Researcher: The target is a DUF493 domain-containing protein from unclassified Bacteroidota: MESKSLDYNNLLFHLVKDFSWPNEYMFKFIVPFDVSSLNELKALFHSKAKVSHRESKNGKYISLTALQIMENPDEVIEIYLKAEKIKDIIAL

The starting antibody Fv is: VH: EVQLVESGGGLVQPGGSLRLSCSASGFTIKNYAMHWVRQVPGKGLVWISFTAGIGTLKAYADSVRGRFIISRDNAKNTLYLEMNNLRGEDTAVYYCARFKGEKDDWGQGTLVTVSS VL: DIQLTQSPDSLAVSLGERATINCKSSQSLLYSLFGRNYLNWYQQRPGQPPRLLIHWASNRASGVPDRFSGSGFGTDFTLTITSLQAEDVAIYYCQQDLSATYTFGQGTKLEIK

Computed backbone of the complex, before any changes:
């Protein structure tokens, strides 16, 4: 996704329809390769979350994957809303 | 066992109103988006409306927007469709449905006939 | 609204043979966040409510025989029925749930030749 904001009504629709809750939800993000962006992104997740990241081949970006137990669709939406504030973030 | 049972269909004059009900058993509608779909006898399926499980999110097909009102009563485990200013093209079998990703539940439908 | 156009409108196929039904969408049904094509296939036998066959373009719904398969990406999708049986006589619909405002294709009537 490339826009500054997701269509959160449509996302909520899919989260309710396609998932059961609680659920170990997979978040995938891309941020610019800088320390503050990575730290901001990591801070969104609980200490028990399974977080991994890697640099792009050209060193311009970081790809982060986080697996976290989410109790309901609203908690997922909250994570995306917080992530949206990170400069140049892309949700996958 | 999941069951959806529609009721409230019948004969109504153009311009009239009718309220359909869908009683659910075997699950709690509170947690699911619920839908109405209609089918003119001998014709294809046409989606009408949905309501989200919790909250007020609703959507309508253009052909019924402003005339039909979807609602639910979670305490009675019942979905409703209030149909106003009915027209001949609204004549159809109306199905209640739950679309749950890889599994659907449908009722048997209730016939609405709009005729003078 | 997203328009879905099926082809053919009807077809007749001999028992044991293969039937192929196509669905074309007016816009891509890929939801990039989840990487899924939100195209579903339904069967409606005479006198019965519809039954989900395929969801997310290629995933068979619970209880659906493996002679039913779906494929496609973006705007072009196919339902294939192999080893056609008498109980497969029905109308088949594609349906999109990319957005909450669902739409159905016009339907394809399948008959035994």

Where do they meet?

Modeller: Mainly along a target helix presenting Leu11, Phe13, His14, Lys17 and Asp18. Antibody residues carry H: or L: for heavy or light chain, unprefixed residues are the target's, and numbering is sequential along each chain. All structures and outcomes here are computed predictions, plausible but unverified by measurement.

Researcher: Does L:W56V with L:Y102K cost us anything in binding?

Modeller: Yes, predicted binding falls sharply. L:Trp56 rests against Asp18 and L:Tyr102 against Phe13, and neither replacement holds a contact. New contacts from H:His35 and L:Ala100 seem not to compensate, though this step cannot say which aromatic matters more.

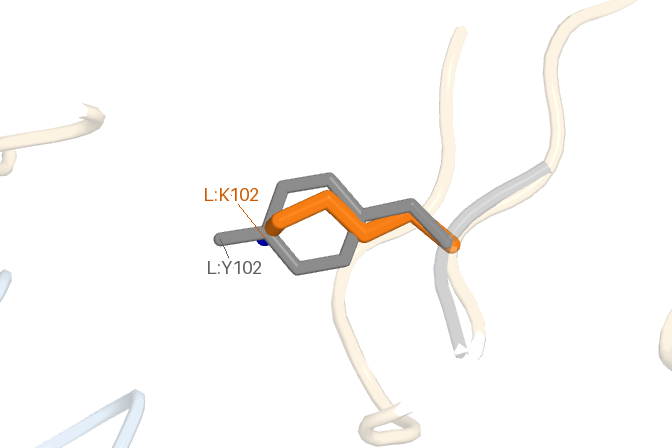
L:Y102K, with the old binder laid onto the new pose, shows the old side chain in gray and the new in orange, while target residues, otherwise blue, are too distant to draw. Here and below, any dashes link polar atoms that lie close in one sampled model; the text follows the consensus of the predictions, so the two can differ.

Researcher: Is L:Y31Q harmful or helpful?

Modeller: Harmful, the prediction says. The tyrosine lies against Leu11 and His14, whereas glutamine only grazes Asn10 and His14, and the salt bridge from L:Arg36 to Asp18 disappears. A flexible amide probably suits this patch poorly.

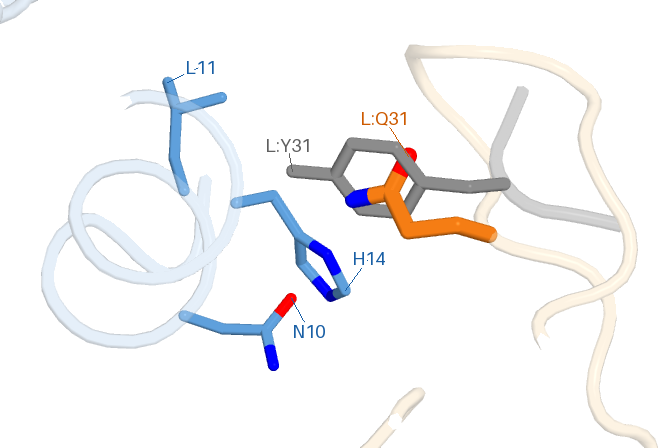
L:Y31Q is shown with target Asn10, Leu11 and His14.

Researcher: What happens to binding in the L:L98Y variant?

Modeller: It is predicted to go up, and this becomes the parent sequence. The backbone hydrogen bond to His14 stays and the one to Asn10 goes, so local contacts don't explain the gain. It may be indirect, since H:Ile54 now meets Trp21 and H:Leu57 meets Phe13.

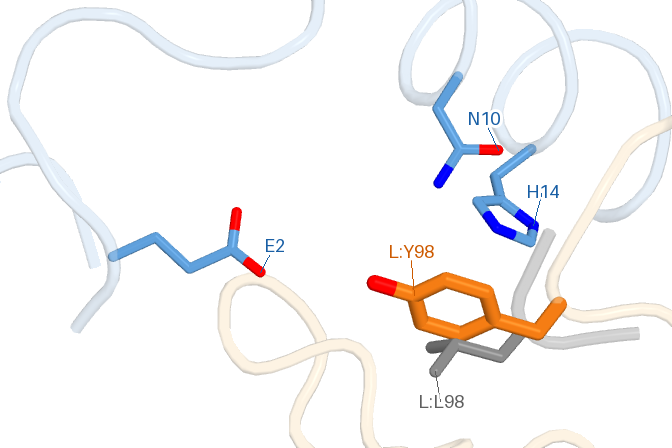
L:L98Y is shown with target Glu2, Asn10 and His14.

Researcher: Does L:L33I cost us anything?

Modeller: Yes, modelled binding weakens. Leucine nestles against Leu11, Ala91 and Leu92, while isoleucine merely brushes Leu92. Both are hydrophobic, so branching nearer the backbone probably spoils the fit.

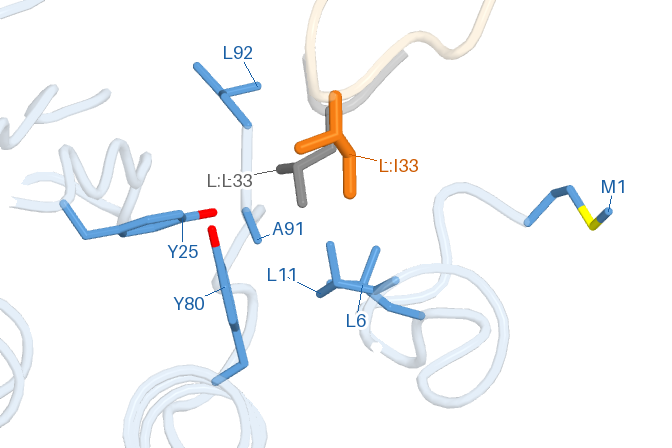
L:L33I is shown with target residues including Leu11, Ala91 and Leu92.

Researcher: Is H:A33M with H:G101P harmful or helpful?

Modeller: Helpful, by prediction, and both join the parent sequence. Neither original residue has a steady contact. Methionine reaches Phe13, Val16 and Lys17, proline skims Lys17 and Asp18, and H:Leu57 shifts from Phe13 to Leu12. The long nonpolar side chain may fill a gap, and proline may stiffen its loop, but their effects aren't separated.

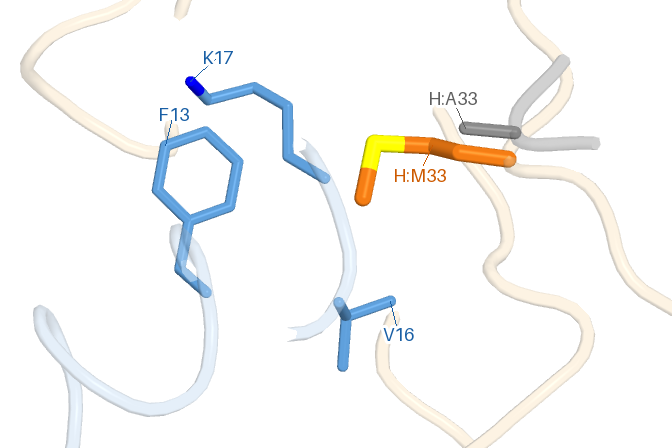
H:A33M is shown with target Phe13, Val16 and Lys17.

Researcher: What happens to binding with H:G55A and L:A100S?

Modeller: It is expected to stay put, so the parent sequence stands. H:Ala55 adds a contact with Leu12, and L:Ser100 sits against Phe13 as alanine does. L:Leu33 also reaches Tyr80, without evident benefit.

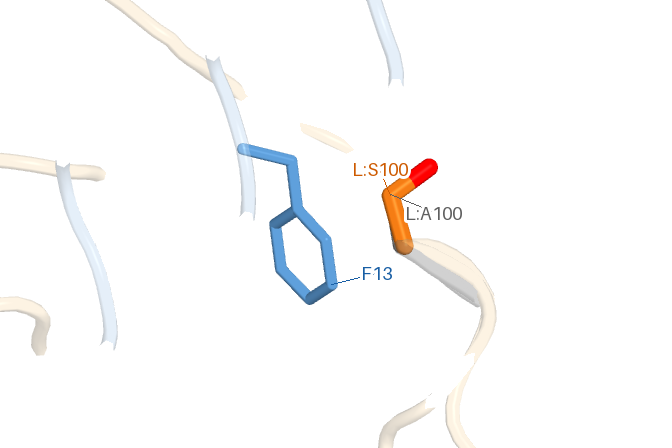
L:A100S is shown with target Phe13.

Researcher: Does H:G55A alone cost us anything?

Modeller: No cost; predicted binding holds, but the mutation isn't kept. Glycine has no steady contact and alanine only grazes Val16, suggesting a position at the rim.

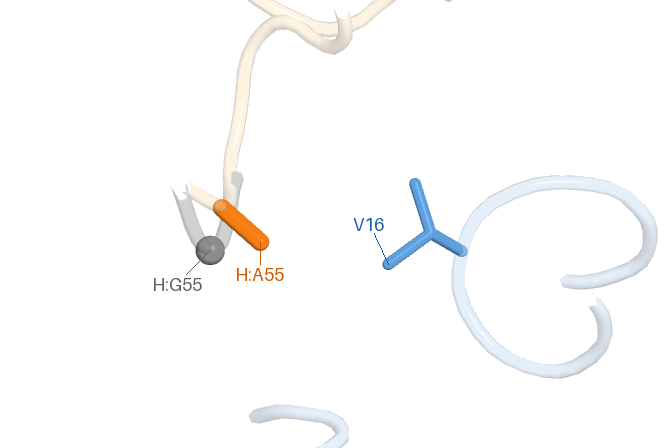
H:G55A is shown with target Val16.

Researcher: Is L:D97W with L:Y98T harmful or helpful?

Modeller: Very harmful in the prediction, which cannot place the antibody reliably. In the parent sequence, L:Asp97 forms a salt bridge with Lys17 and L:Tyr98 a backbone hydrogen bond with His14. Trading that charge for a bulky ring is a plausible cause, but either mutation could be responsible.

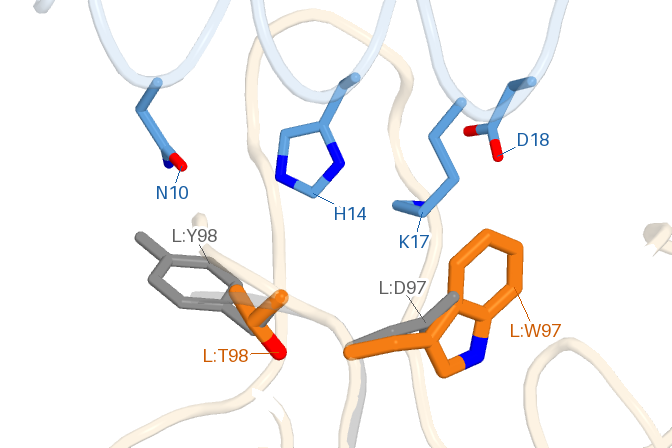
L:D97W and L:Y98T are laid onto the earlier design's pose beside target Asn10, His14, Lys17 and Asp18.

Researcher: What happens to binding with L:A100S alone?

Modeller: It likely stays put, as modelled, and we keep alanine. Both small side chains lie against Phe13, and the hydroxyl appears to add nothing.

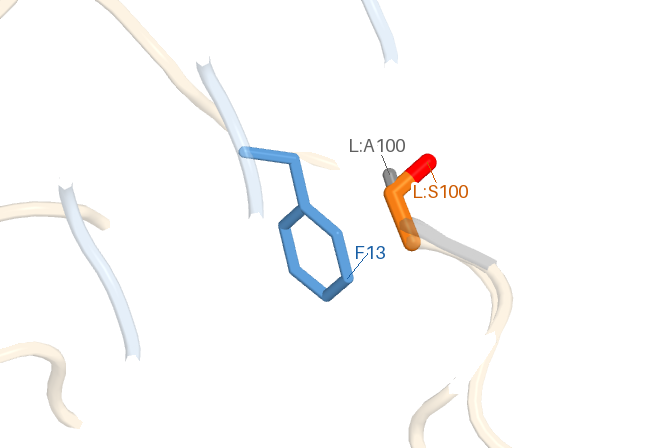
L:A100S is shown beside target Phe13.

Researcher: Does H:L57T cost us anything?

Modeller: No, computed binding holds, and the parent sequence stays. Threonine gives up leucine's contacts with Leu12 and Val16. Meanwhile L:Phe34 gains Leu15 and Tyr25, and L:Leu33 gains Tyr80, which may offset the loss.

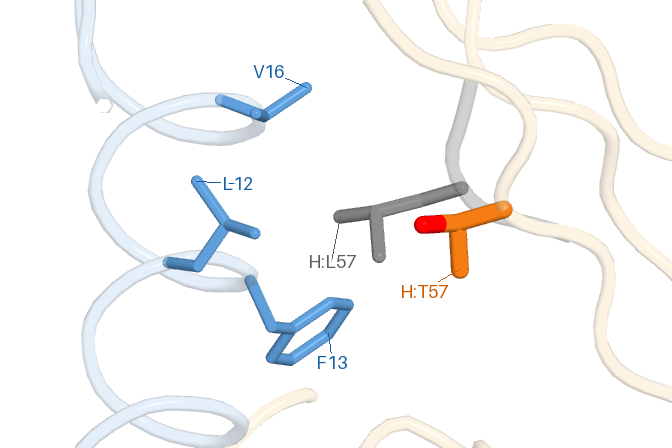
H:L57T is shown with target Leu12, Phe13 and Val16.

Researcher: Is L:Y31V with L:A100R harmful or helpful?

Modeller: Neither, by prediction, so they aren't carried forward. Valine keeps His14 but loses Leu11. Arginine retains Phe13 and adds a hydrogen bond to the Asn9 backbone. Elsewhere L:Leu33 gains Tyr80, while packing lapses between H:Met33 and Val16 and between L:Tyr38 and Asp18. Valine may be adequate, or arginine may mask its cost.

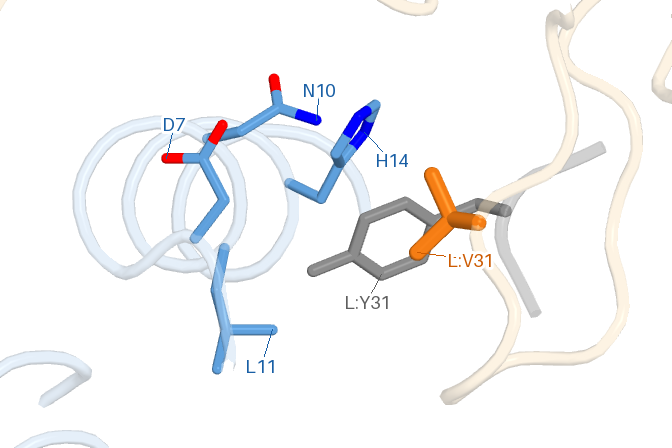
L:Y31V is shown with target Asp7, Asn10, Leu11 and His14.

Researcher: What happens to binding in the L:S99T variant?

Modeller: It is predicted to stay level, and serine remains. Either residue only brushes Asn10 and Phe13, so the extra methyl probably finds little to bury against.

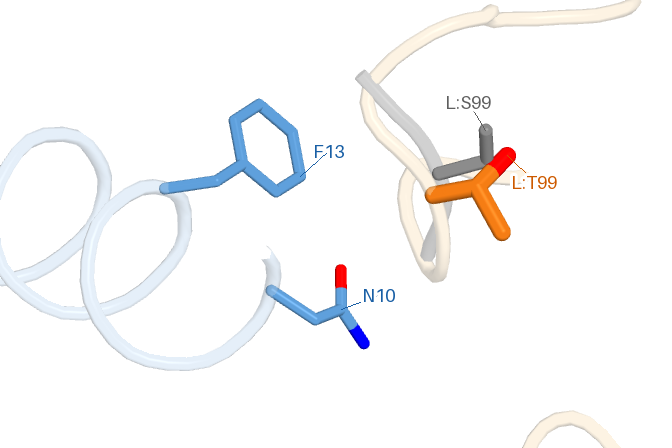
L:S99T is shown with target Asn10 and Phe13.

Researcher: Does H:G53H with H:K100R cost us anything?

Modeller: No cost is predicted, nor any gain worth keeping. Histidine reaches Val16 where glycine doesn't, and H:Ile54 joins it there. Neither H:Lys100 nor its arginine replacement steadily touches the target. More contact with Val16 seems insufficient here.

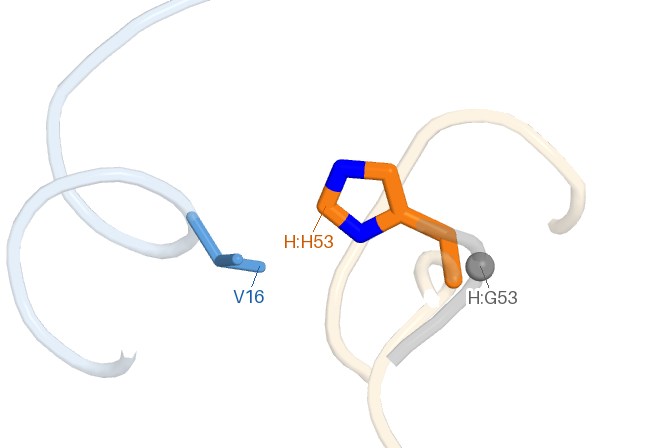
H:G53H is shown with target Val16.

Researcher: Is H:I54M harmful or helpful?

Modeller: Neither, as modelled, and isoleucine stays. Methionine loses the contacts with Trp21 and Pro73, and H:Leu57 lets go of Leu12, while L:Leu33 picks up Tyr80. This edge seems dispensable, which casts doubt on Trp21 as the explanation for L:L98Y.

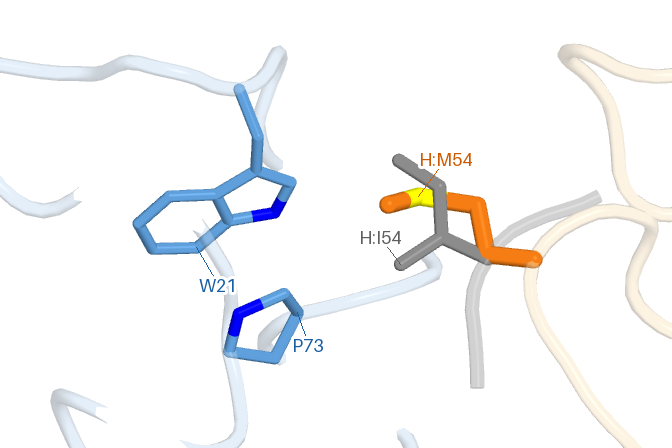
H:I54M is shown with target Trp21 and Pro73.

Researcher: What happens to binding with H:F50V and L:L33K?

Modeller: It is expected to go down. Valine loses phenylalanine's contact with Phe13. Lysine keeps Leu11 and Leu92 and hydrogen-bonds to the Leu92 backbone, but loses Ala91. H:Leu57 also moves from Leu12 and Val16 to Phe13. The missing ring, a charge among nonpolar neighbours, or both could explain the drop.

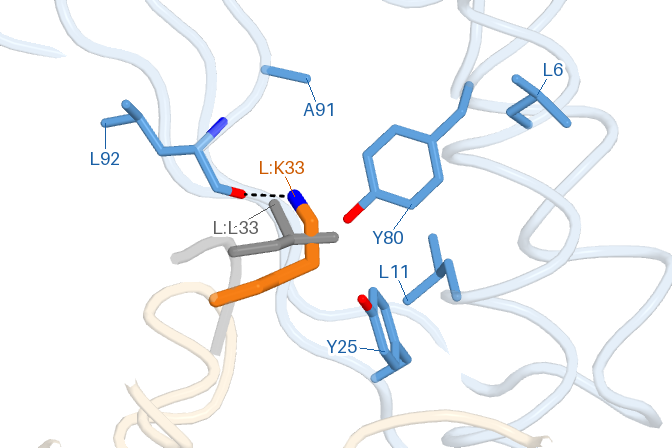
L:L33K is shown with target residues including Leu11, Ala91 and Leu92.

Researcher: Does L:F34M with L:Y102M cost us anything?

Modeller: Yes, predicted binding weakens. L:Met34 keeps Phe19 but exchanges Leu11 and His14 for Leu15, while L:Met102 still meets Phe13. Flexible chains may cover these surfaces less well than flat rings, though this step can't divide the blame.

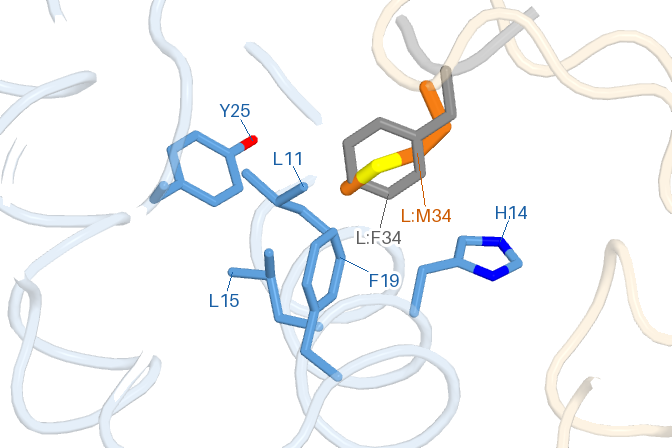
L:F34M is shown with target Leu11, His14, Leu15, Phe19 and Tyr25.

Researcher: Which design comes out best overall?

Modeller: The one carrying L:L98Y, H:A33M and H:G101P, predicted to be far better than the start, with a confidently modelled interface: VH: EVQLVESGGGLVQPGGSLRLSCSASGFTIKNYMMHWVRQVPGKGLVWISFTAGIGTLKAYADSVRGRFIISRDNAKNTLYLEMNNLRGEDTAVYYCARFKPEKDDWGQGTLVTVSS VL: DIQLTQSPDSLAVSLGERATINCKSSQSLLYSLFGRNYLNWYQQRPGQPPRLLIHWASNRASGVPDRFSGSGFGTDFTLTITSLQAEDVAIYYCQQDYSATYTFGQGTKLEIK

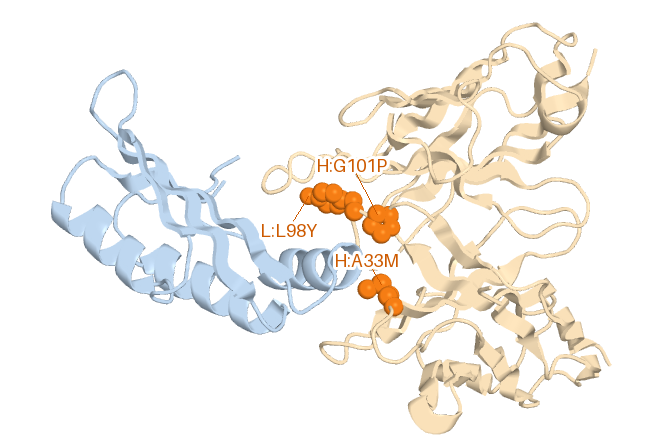
The final complex shows the target in pale blue and the antibody in pale orange, with side chains changed from the start as orange spheres.

Researcher: What does this target want from a binder?

Modeller: The predictions favor aromatic and nonpolar cover along its helix, with complementary charges beside it. Around Phe13, that means H:Phe50, L:Tyr102 and the long H:Met33, introduced together with H:Pro101. Around Leu11 and His14, they favor rings at L:Tyr31, L:Phe34 and L:Tyr98, with L:Leu33 reaching across to Ala91 and Leu92. L:Asp97 pairs with Lys17, while L:Arg36 and L:Tyr38 offer Asp18 a salt bridge and a hydrogen bond.

They disfavor L:Y31Q and even the conservative L:L33I. Evidence from paired mutations also argues against stripping aromatics, including L:Trp56, or replacing L:Asp97 and L:Tyr98 together. The mutations tried from H:Gly53 to H:Leu57, and at L:Ser99 and L:Ala100, are tolerated, but extra contacts there bring no predicted gain.